Mutating a minibinder against Immunity protein 51

The target is Immunity protein 51 from Agromyces.

Target sequence: MAVFDESANDSTSYPPCVLHDARGESGQVFLAFSETAYTTLGALGYPTDGHAMRSFVIAAREHAGLDGEPDNIVYEAEFDQCFLIIDDLAAADTTASVISRAFDDPSTLERIASAATEHSR

Starting binder sequence: RPSGLAIKIERALESDLLSEETREKGRDAIELVENAETEGELQNRLFYALPILQEMRKEIARGAQ

Predicted starting complex, target first:
């Protein structure tokens, strides 16, 4: 039950992201989002389910000039939340940093949320 | 309140293509997630359950060939 080791969780480096370093177990890094991430977007009128969060992350990566759906990231989206399954630490750090910086700037956050909701994107 | 990940694991357990070892992992993951008492505990257990769902899907895909 190595995944119960909370020392592998990082909820402080890139709020509101939560990173779980499972490289010692499965060779992967997991990324999730605190409830604050969902409620902050909800306050802007953006949907708070996991599918909507997947769309937001794709748009946030694209806003930063990155491929929204690269081969080394798998999105696992549910009705309640979204997880990212990531093959390497650098990609996990980059993604978490992009998201965290977006949440630090309300106008950037709103722009990305708008981009995530646009049909023609 | 049920978690979407736990529901996906429950649905995967409906398959005949899983080994008994993998089925037990899936059942254990559901129990852990459903019995979590705090937000931190739930998050940690969801990270535990996530690779189990991946493993279940790989077994199902392999057996369906």
């Amino acid at each position: 039950m190595a995944v119960f080791d909370e020392s592998a969780n990082d909820s402080t480096s890139y709020p509101p992201c939560v990173l779980h370093d499972a490289r010692g177990e499965s060779g992967q890094v997991f990324l999730a989002f605190s409830e604050t991430a969902y409620t902050t977007l909800g306050a802007l009128g953006y949907p708070t389910d996991g599918h909507a969060m997947r769309s937001f992350v794709i748009a946030a990566r694209e806003h930063a000039g990155l491929d929204g759906e690269p081969d080394n990231i798998v999105y696992e989206a549910e009705f309640d939340q979204c997880f990212l399954i990531i093959d390497d630490l650098a990609a996990a750090d980059t993604t978490a940093s992009v998201i965290s910086r977006a949440f630090d700037d309300p106008s950037t956050l709103e722009r990305i949320a708008s981009a995530a909701t646009e049909h023609s994107r | 309140r049920p978690s979407g990940l736990a529901i996906k694991i429950e649905r995967a357990l409906e398959s005949d293509l899983l080994s008994e070892e993998t089925r037990e992992k899936g059942r254990d993951a559901i129990e852990l997630v459903e019995n979590a008492e705090t937000e931190g505990e739930l998050q940690n257990r969801l990270f535990y359950a996530l690779p189990i769902l991946q493993e279940m899907r790989k077994e199902i895909a392999r057996g369906a060939q």

All structures and binding effects described here are computed predictions that would need to be confirmed by experiment.

1. The mutation S3G removes the side chain of Ser3, a binder loop residue that only grazes target Phe79 and Asp80. In the prediction, S3G appears to impair binding, and the starting design is kept. Gly3 makes the same faint contacts, so these do not explain the loss. One possibility is that glycine loosens the chain just ahead of helix 1.

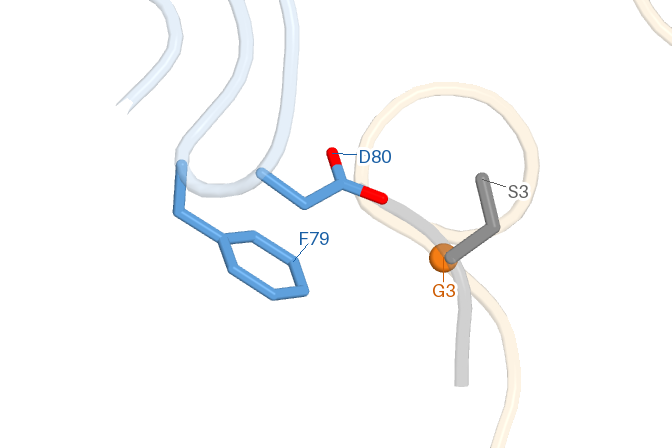
S3G beside target Phe79 and Asp80, with the old side chain in gray, the new residue in orange and the target's residues in blue. Each close-up shows one of several predicted models, with close polar atoms joined by dashes; a bond that most other predictions lack is treated as absent in the text.

2. Y48K places a lysine in helix 3, where binder Tyr48 rests against target Val3. In the modelled complex, this mutant binds more favorably than the starting design and becomes the best design so far. Lys48 has no lasting contact with the target, and binder Phe47 loses its contact with target Asn9, so added packing does not account for the gain. A positive charge may suit this acidic target, or the tyrosine may be a poor fit near the target's N-terminus.

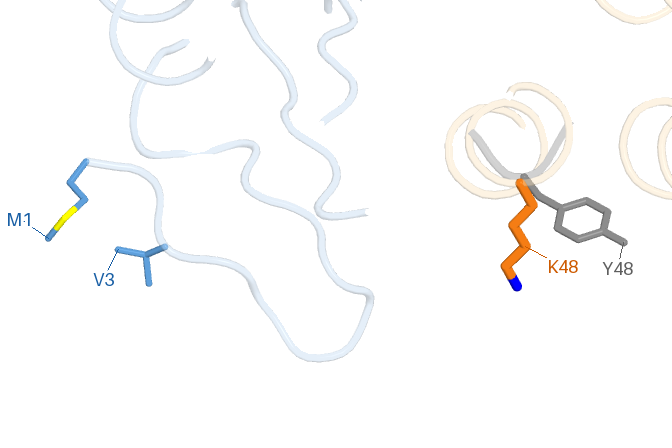
Y48K with target Met1 and Val3.

3. L46K puts a charge in place of Leu46, a helix 3 residue that lies against target Phe83. Relative to the best design so far, L46K greatly weakens the predicted association and is discarded. The mutant cannot be placed on the target with confidence, so its contacts are unknown. A likely cause is the cost of taking a charged amine out of water and into a nonpolar site.

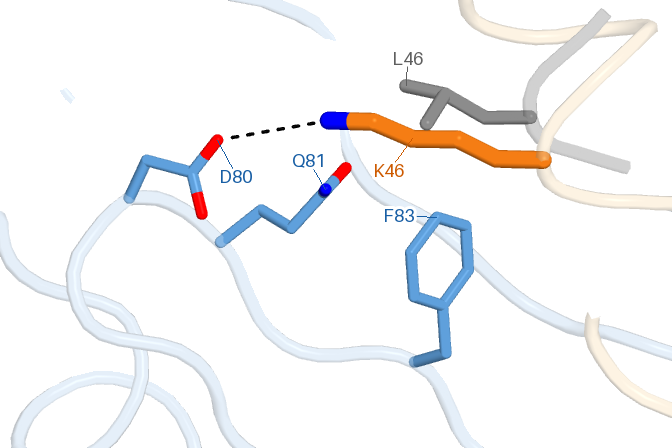
L46K with target Asp80, Gln81 and Phe83.

4. L5I exchanges Leu5 in helix 1, which touches target Glu78, for its isomer. The calculation makes L5I a large loss for binding, and leucine stays. No reliable binding arrangement emerges. The two side chains are equal in size and similar in hydrophobicity, which points to shape: isoleucine branches next to the backbone, where it may crowd its neighbors and sit less easily in a helix.

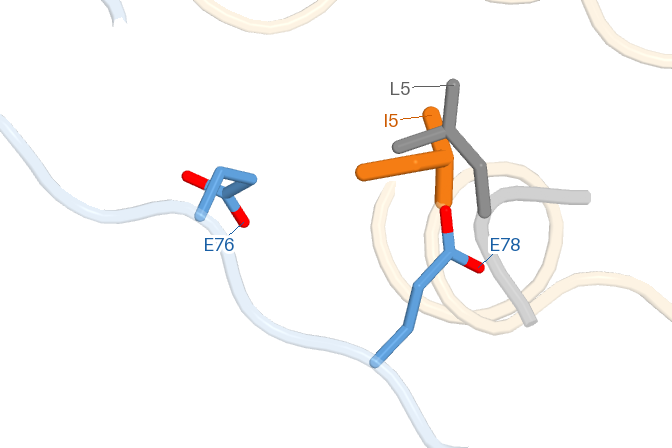
L5I with target Glu76 and Glu78.

5. F47W enlarges the ring of Phe47 in helix 3, which nestles among target Val18, His20, Phe30, Ala32 and Phe83. F47W appears to impair modelled binding severely and is not kept. Trp47 forms a hydrogen bond to target Asn9 and retains most of the packing, but loses Val18. This largely nonpolar pocket seems better matched to a phenyl ring, and the new hydrogen bond evidently does not make up the difference.

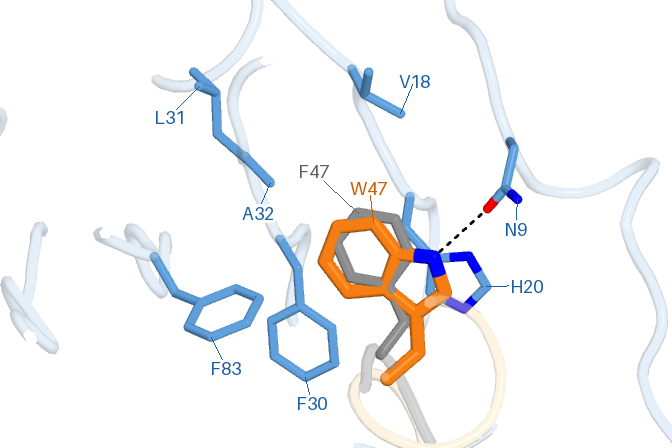
F47W among target Asn9, Val18, His20, Phe30, Ala32 and Phe83.

6. Q43V shortens Gln43 in helix 3, which brushes target Ala32, Phe33, Gln81 and Phe83. In the computed complex, the mutant binds far less favorably than the best design so far and is dropped. Val43 only just reaches target Val18 and Ala32, while binder Gln54 gains a hydrogen bond to target Gln28. These changes hardly explain so large a loss, but valine's low helix propensity may contribute.

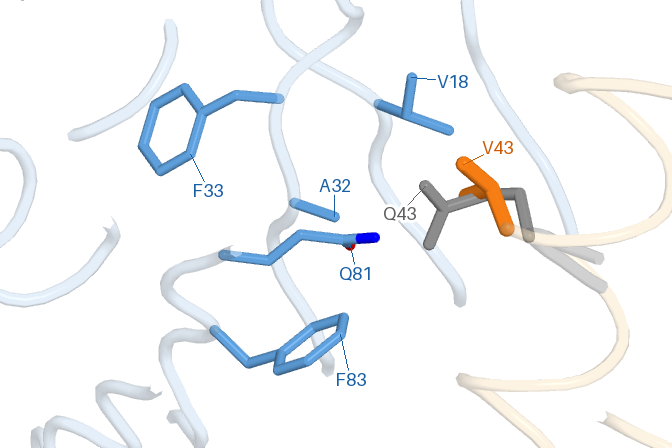
Q43V with target Val18, Ala32, Phe33, Gln81 and Phe83.

7. K8P introduces proline into helix 1. There Lys8 forms salt bridges with target Glu76 and Glu78, lies along Glu78, and donates a hydrogen bond to the backbone of Ala77. K8P sharply weakens the predicted association, so lysine remains. Pro8 keeps only the packing against Glu78, and target Phe83 gains contact with binder Leu5 while losing binder Phe47. Proline probably does harm both by removing the charge and by distorting the helix, since it lacks a backbone NH.

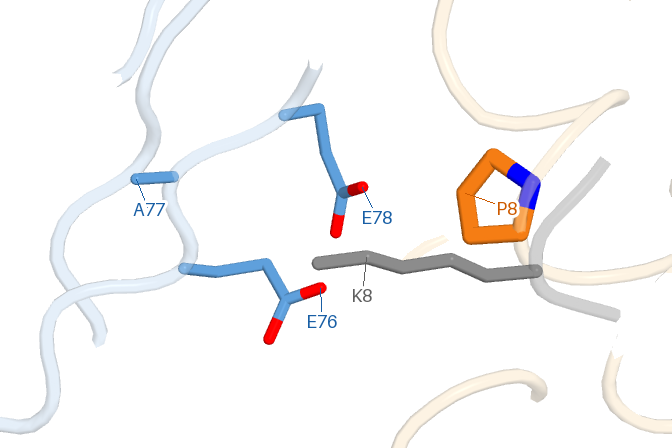
K8P with target Glu76, Ala77 and Glu78.

8. L5F substitutes an aromatic ring for binder Leu5, the helix 1 residue next to target Glu78. As modelled, L5F is a loss for binding and is set aside. Yet Phe5 spreads across target Glu76, Ala77, Glu78, Gln81 and Phe83. Binder Ser3 gains a hydrogen bond to target Asp80 and binder Gln43 gains one to the backbone of target Phe33, while binder Leu50 leaves target Ile85. The ring may unsettle a fit that depends on leucine's shape, so a broader contact need not be a better one.

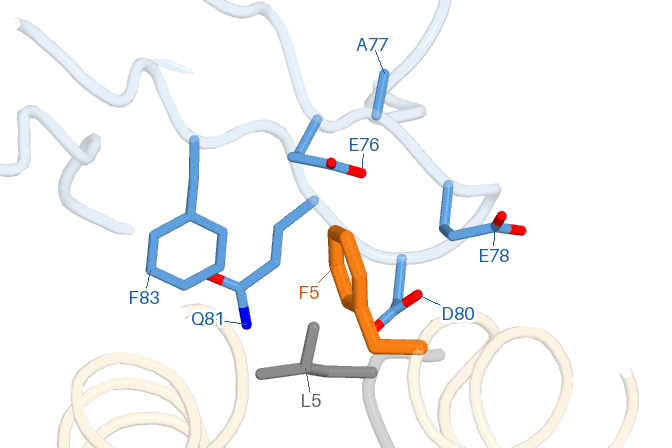
L5F with target Glu76, Ala77, Glu78, Asp80, Gln81 and Phe83.

9. Q43R brings a long, positive side chain to helix 3, where Gln43 lightly meets target Ala32, Phe33, Gln81 and Phe83. Q43R appears to impair predicted binding greatly and is rejected. Arg43 forms a salt bridge with target Glu35, contacts Tyr38, and hydrogen bonds to the backbones of Thr48 and Asp80. The whole binder shifts, bringing its Lys48 to target Phe4 and Glu6, while helix 1 loses its links to target Ala77, Phe79 and Asp80. Satisfying the arginine seems to cost the binder its original seating.

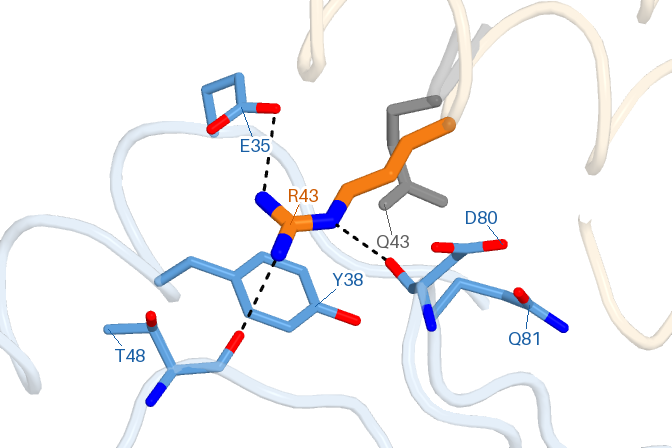
Q43R, with the old binder laid onto the new pose, beside target Glu35, Tyr38, Thr48, Asp80 and Gln81.

10. Q54I replaces the polar Gln54 of helix 3, which leans on target Ile85, with a hydrophobic residue. In the modelled complex, the mutant binds more favorably than the best design so far, and Y48K+Q54I is carried forward. Ile54 contacts target Ser26 and Phe30 as well as Ile85. Nearby, binder Pro51 gains contact with target Glu25, and binder Leu50 parts from target Glu76. The benefit probably comes from covering the nonpolar surface of Phe30 and Ile85 more fully.

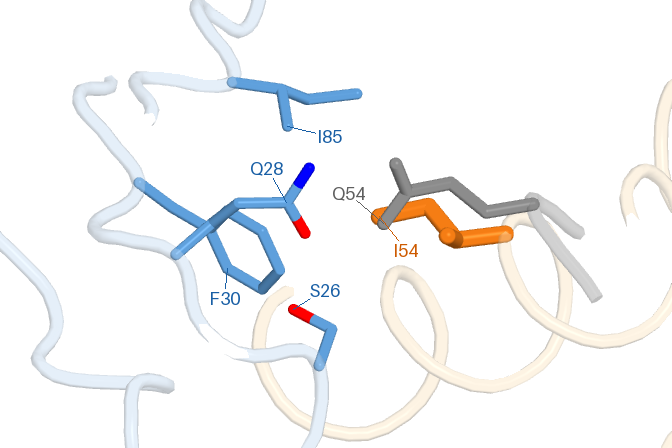
Q54I with target Ser26, Gln28, Phe30 and Ile85.

11. K48Y restores the original tyrosine in helix 3, replacing a lysine that has no steady partner on the target. Relative to the best design so far, K48Y greatly weakens the computed association, and Lys48 is retained. Binder Tyr48 and Arg45 now press against target Phe4, while binder Pro51 loses target Glu25. Lysine is thus preferred with either glutamine or isoleucine at binder position 54, perhaps because tyrosine engages the target's N-terminal segment in an unproductive way.

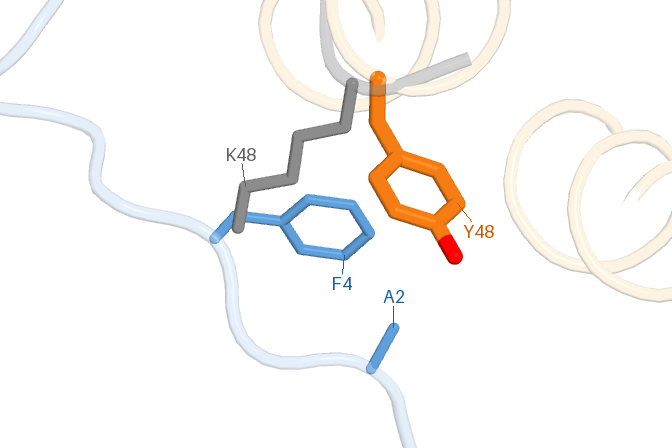
K48Y with target Ala2 and Phe4.

12. D28N neutralizes Asp28 in helix 2, which makes no sustained contact with the target. By the prediction, D28N makes essentially no difference to binding, and it is not adopted. Asn28 also stays clear of the target, although binder Leu5 picks up contact with target Glu78. The charge removed is presumably too far from the interface to matter.

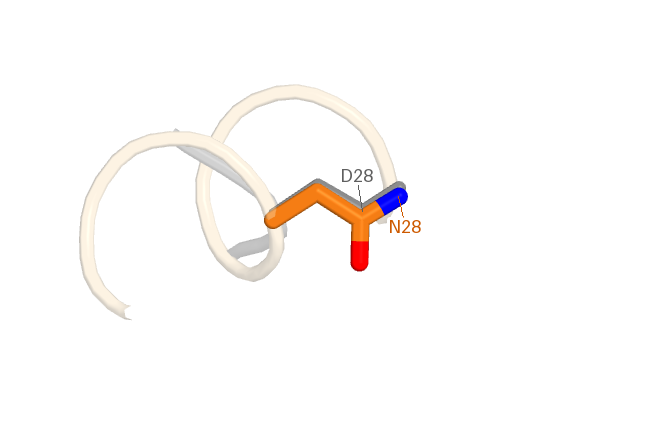
D28N, with no target residue close enough to be drawn.

13. N44Q adds a methylene group to Asn44 in helix 3, which hydrogen bonds to target Asn9. N44Q appears to impair computed binding severely, so asparagine stays. Gln44 gives up that bond and lies against target Phe4 and Glu6, while binder Glu39 gains a hydrogen bond to the backbone of target Glu35. Hydrogen bonds depend closely on distance and angle, and the longer side chain probably carries its amide out of position.

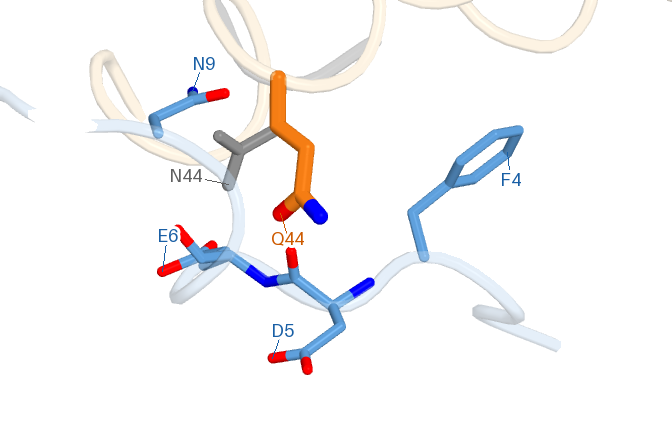
N44Q with target Phe4, Asp5, Glu6 and Asn9.

14. Q43M swaps binder Gln43, in glancing contact with target Ala32, Phe33, Gln81 and Phe83, for a nonpolar residue of similar length. The mutant is predicted to bind about as favorably as the best design so far, which remains unchanged. Met43 settles against target Val18. Taken with the valine and arginine mutants, this suggests that the position needs a flexible, uncharged side chain of about glutamine's size, while the amide itself is dispensable.

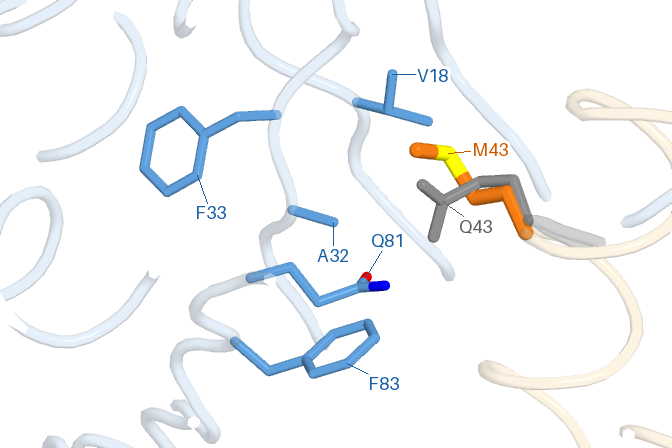
Q43M with target Val18, Ala32, Phe33, Gln81 and Phe83.

15. K8M keeps a long side chain in helix 1 but removes the amine through which Lys8 engages target Glu76, Glu78 and the Ala77 backbone. K8M weakens the modelled association and is not kept. Met8 still lies along Glu78 but makes none of the polar interactions. Binder Leu5 gains packing and a backbone hydrogen bond with target Glu78, and binder Pro51 loses target Glu25. Because methionine suits a helix, the result suggests that the charge itself matters, and that proline's larger loss includes a backbone penalty.

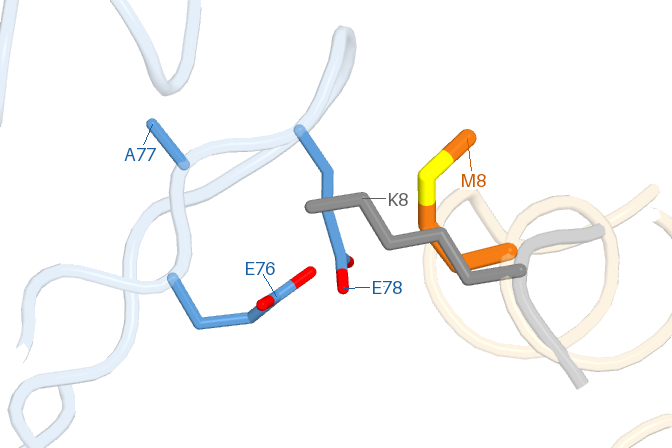
K8M with target Glu76, Ala77 and Glu78.

16. R57M removes the charge of Arg57 in helix 3, which forms a salt bridge with target Glu76. The calculation makes R57M a large loss for binding, and arginine is retained. Met57 finds no stable partner. Binder Lys8 also loses its hydrogen bond to target Ala77 and its packing against Glu78, and binder Pro51 separates from target Glu25. The salt bridge may therefore help to hold neighboring parts of the interface in register.

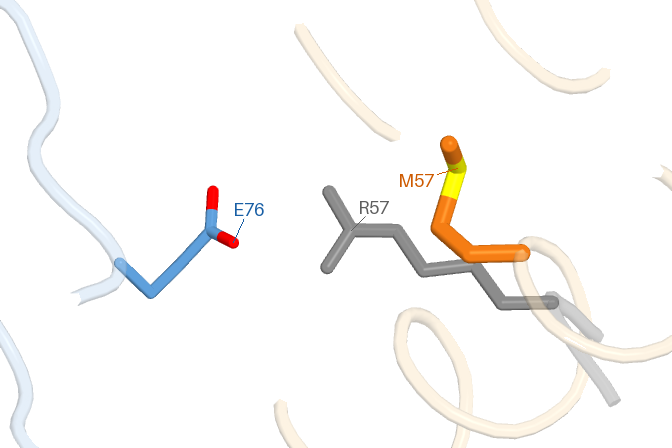
R57M with target Glu76.

17. L46F sets a larger hydrophobic residue in helix 3, where Leu46 meets target Phe83. In the prediction, L46F appears to impair binding greatly, and it is discarded. The binder's placement is too uncertain for contacts to be assigned. Since lysine also fares badly here, the site probably demands both nonpolar character and something close to leucine's size and shape.

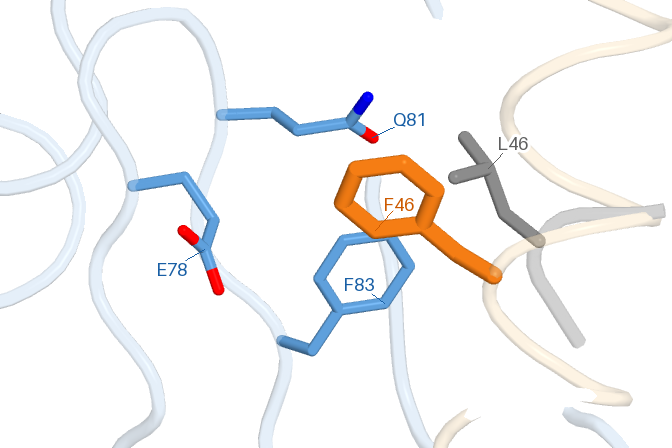
L46F with target Glu78, Gln81 and Phe83.

The best design overall is Y48K+Q54I. It is predicted to bind far better than the starting design, and its interface is modelled with confidence.

Final binder sequence: RPSGLAIKIERALESDLLSEETREKGRDAIELVENAETEGELQNRLFKALPILIEMRKEIARGAQ

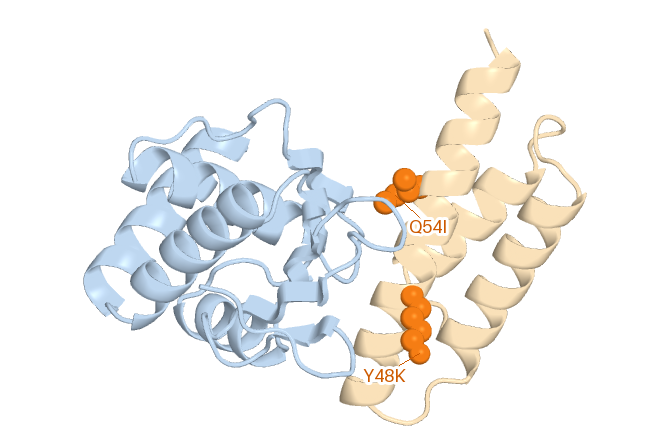
The final complex, with the target in pale blue, the binder in pale orange and the side chains changed by Y48K+Q54I as orange spheres.

Against this target, the predictions favor a closely fitted hydrophobic face on helix 3. Binder Leu46 meets target Phe83, and binder Phe47 sits among target Val18, His20, Phe30, Ala32 and Phe83. Larger rings are disfavored at both positions, as is lysine at 46. Binder Leu50 and Pro51, neither of which is varied here, continue this face over target Phe30, and isoleucine at binder position 54 extends the cover across target Phe30 and Ile85.

Around that core, the predictions favor specific polar partners: positive side chains at binder positions 8 and 57 for the acidic patch of target Glu76 and Glu78, and the short amide of binder Asn44 for target Asn9. Binder Gly4 and Ile7, also untested, hold the target loop at Asp80 and Phe79. Elsewhere on the binder, leucine is preferred at position 5, glutamine or methionine at 43, and lysine over tyrosine at 48. The changes to avoid are those that remove the salt bridges, put proline at position 8, introduce branching next to the backbone at 5 or 43, or gain local contacts by displacing the rest of the interface.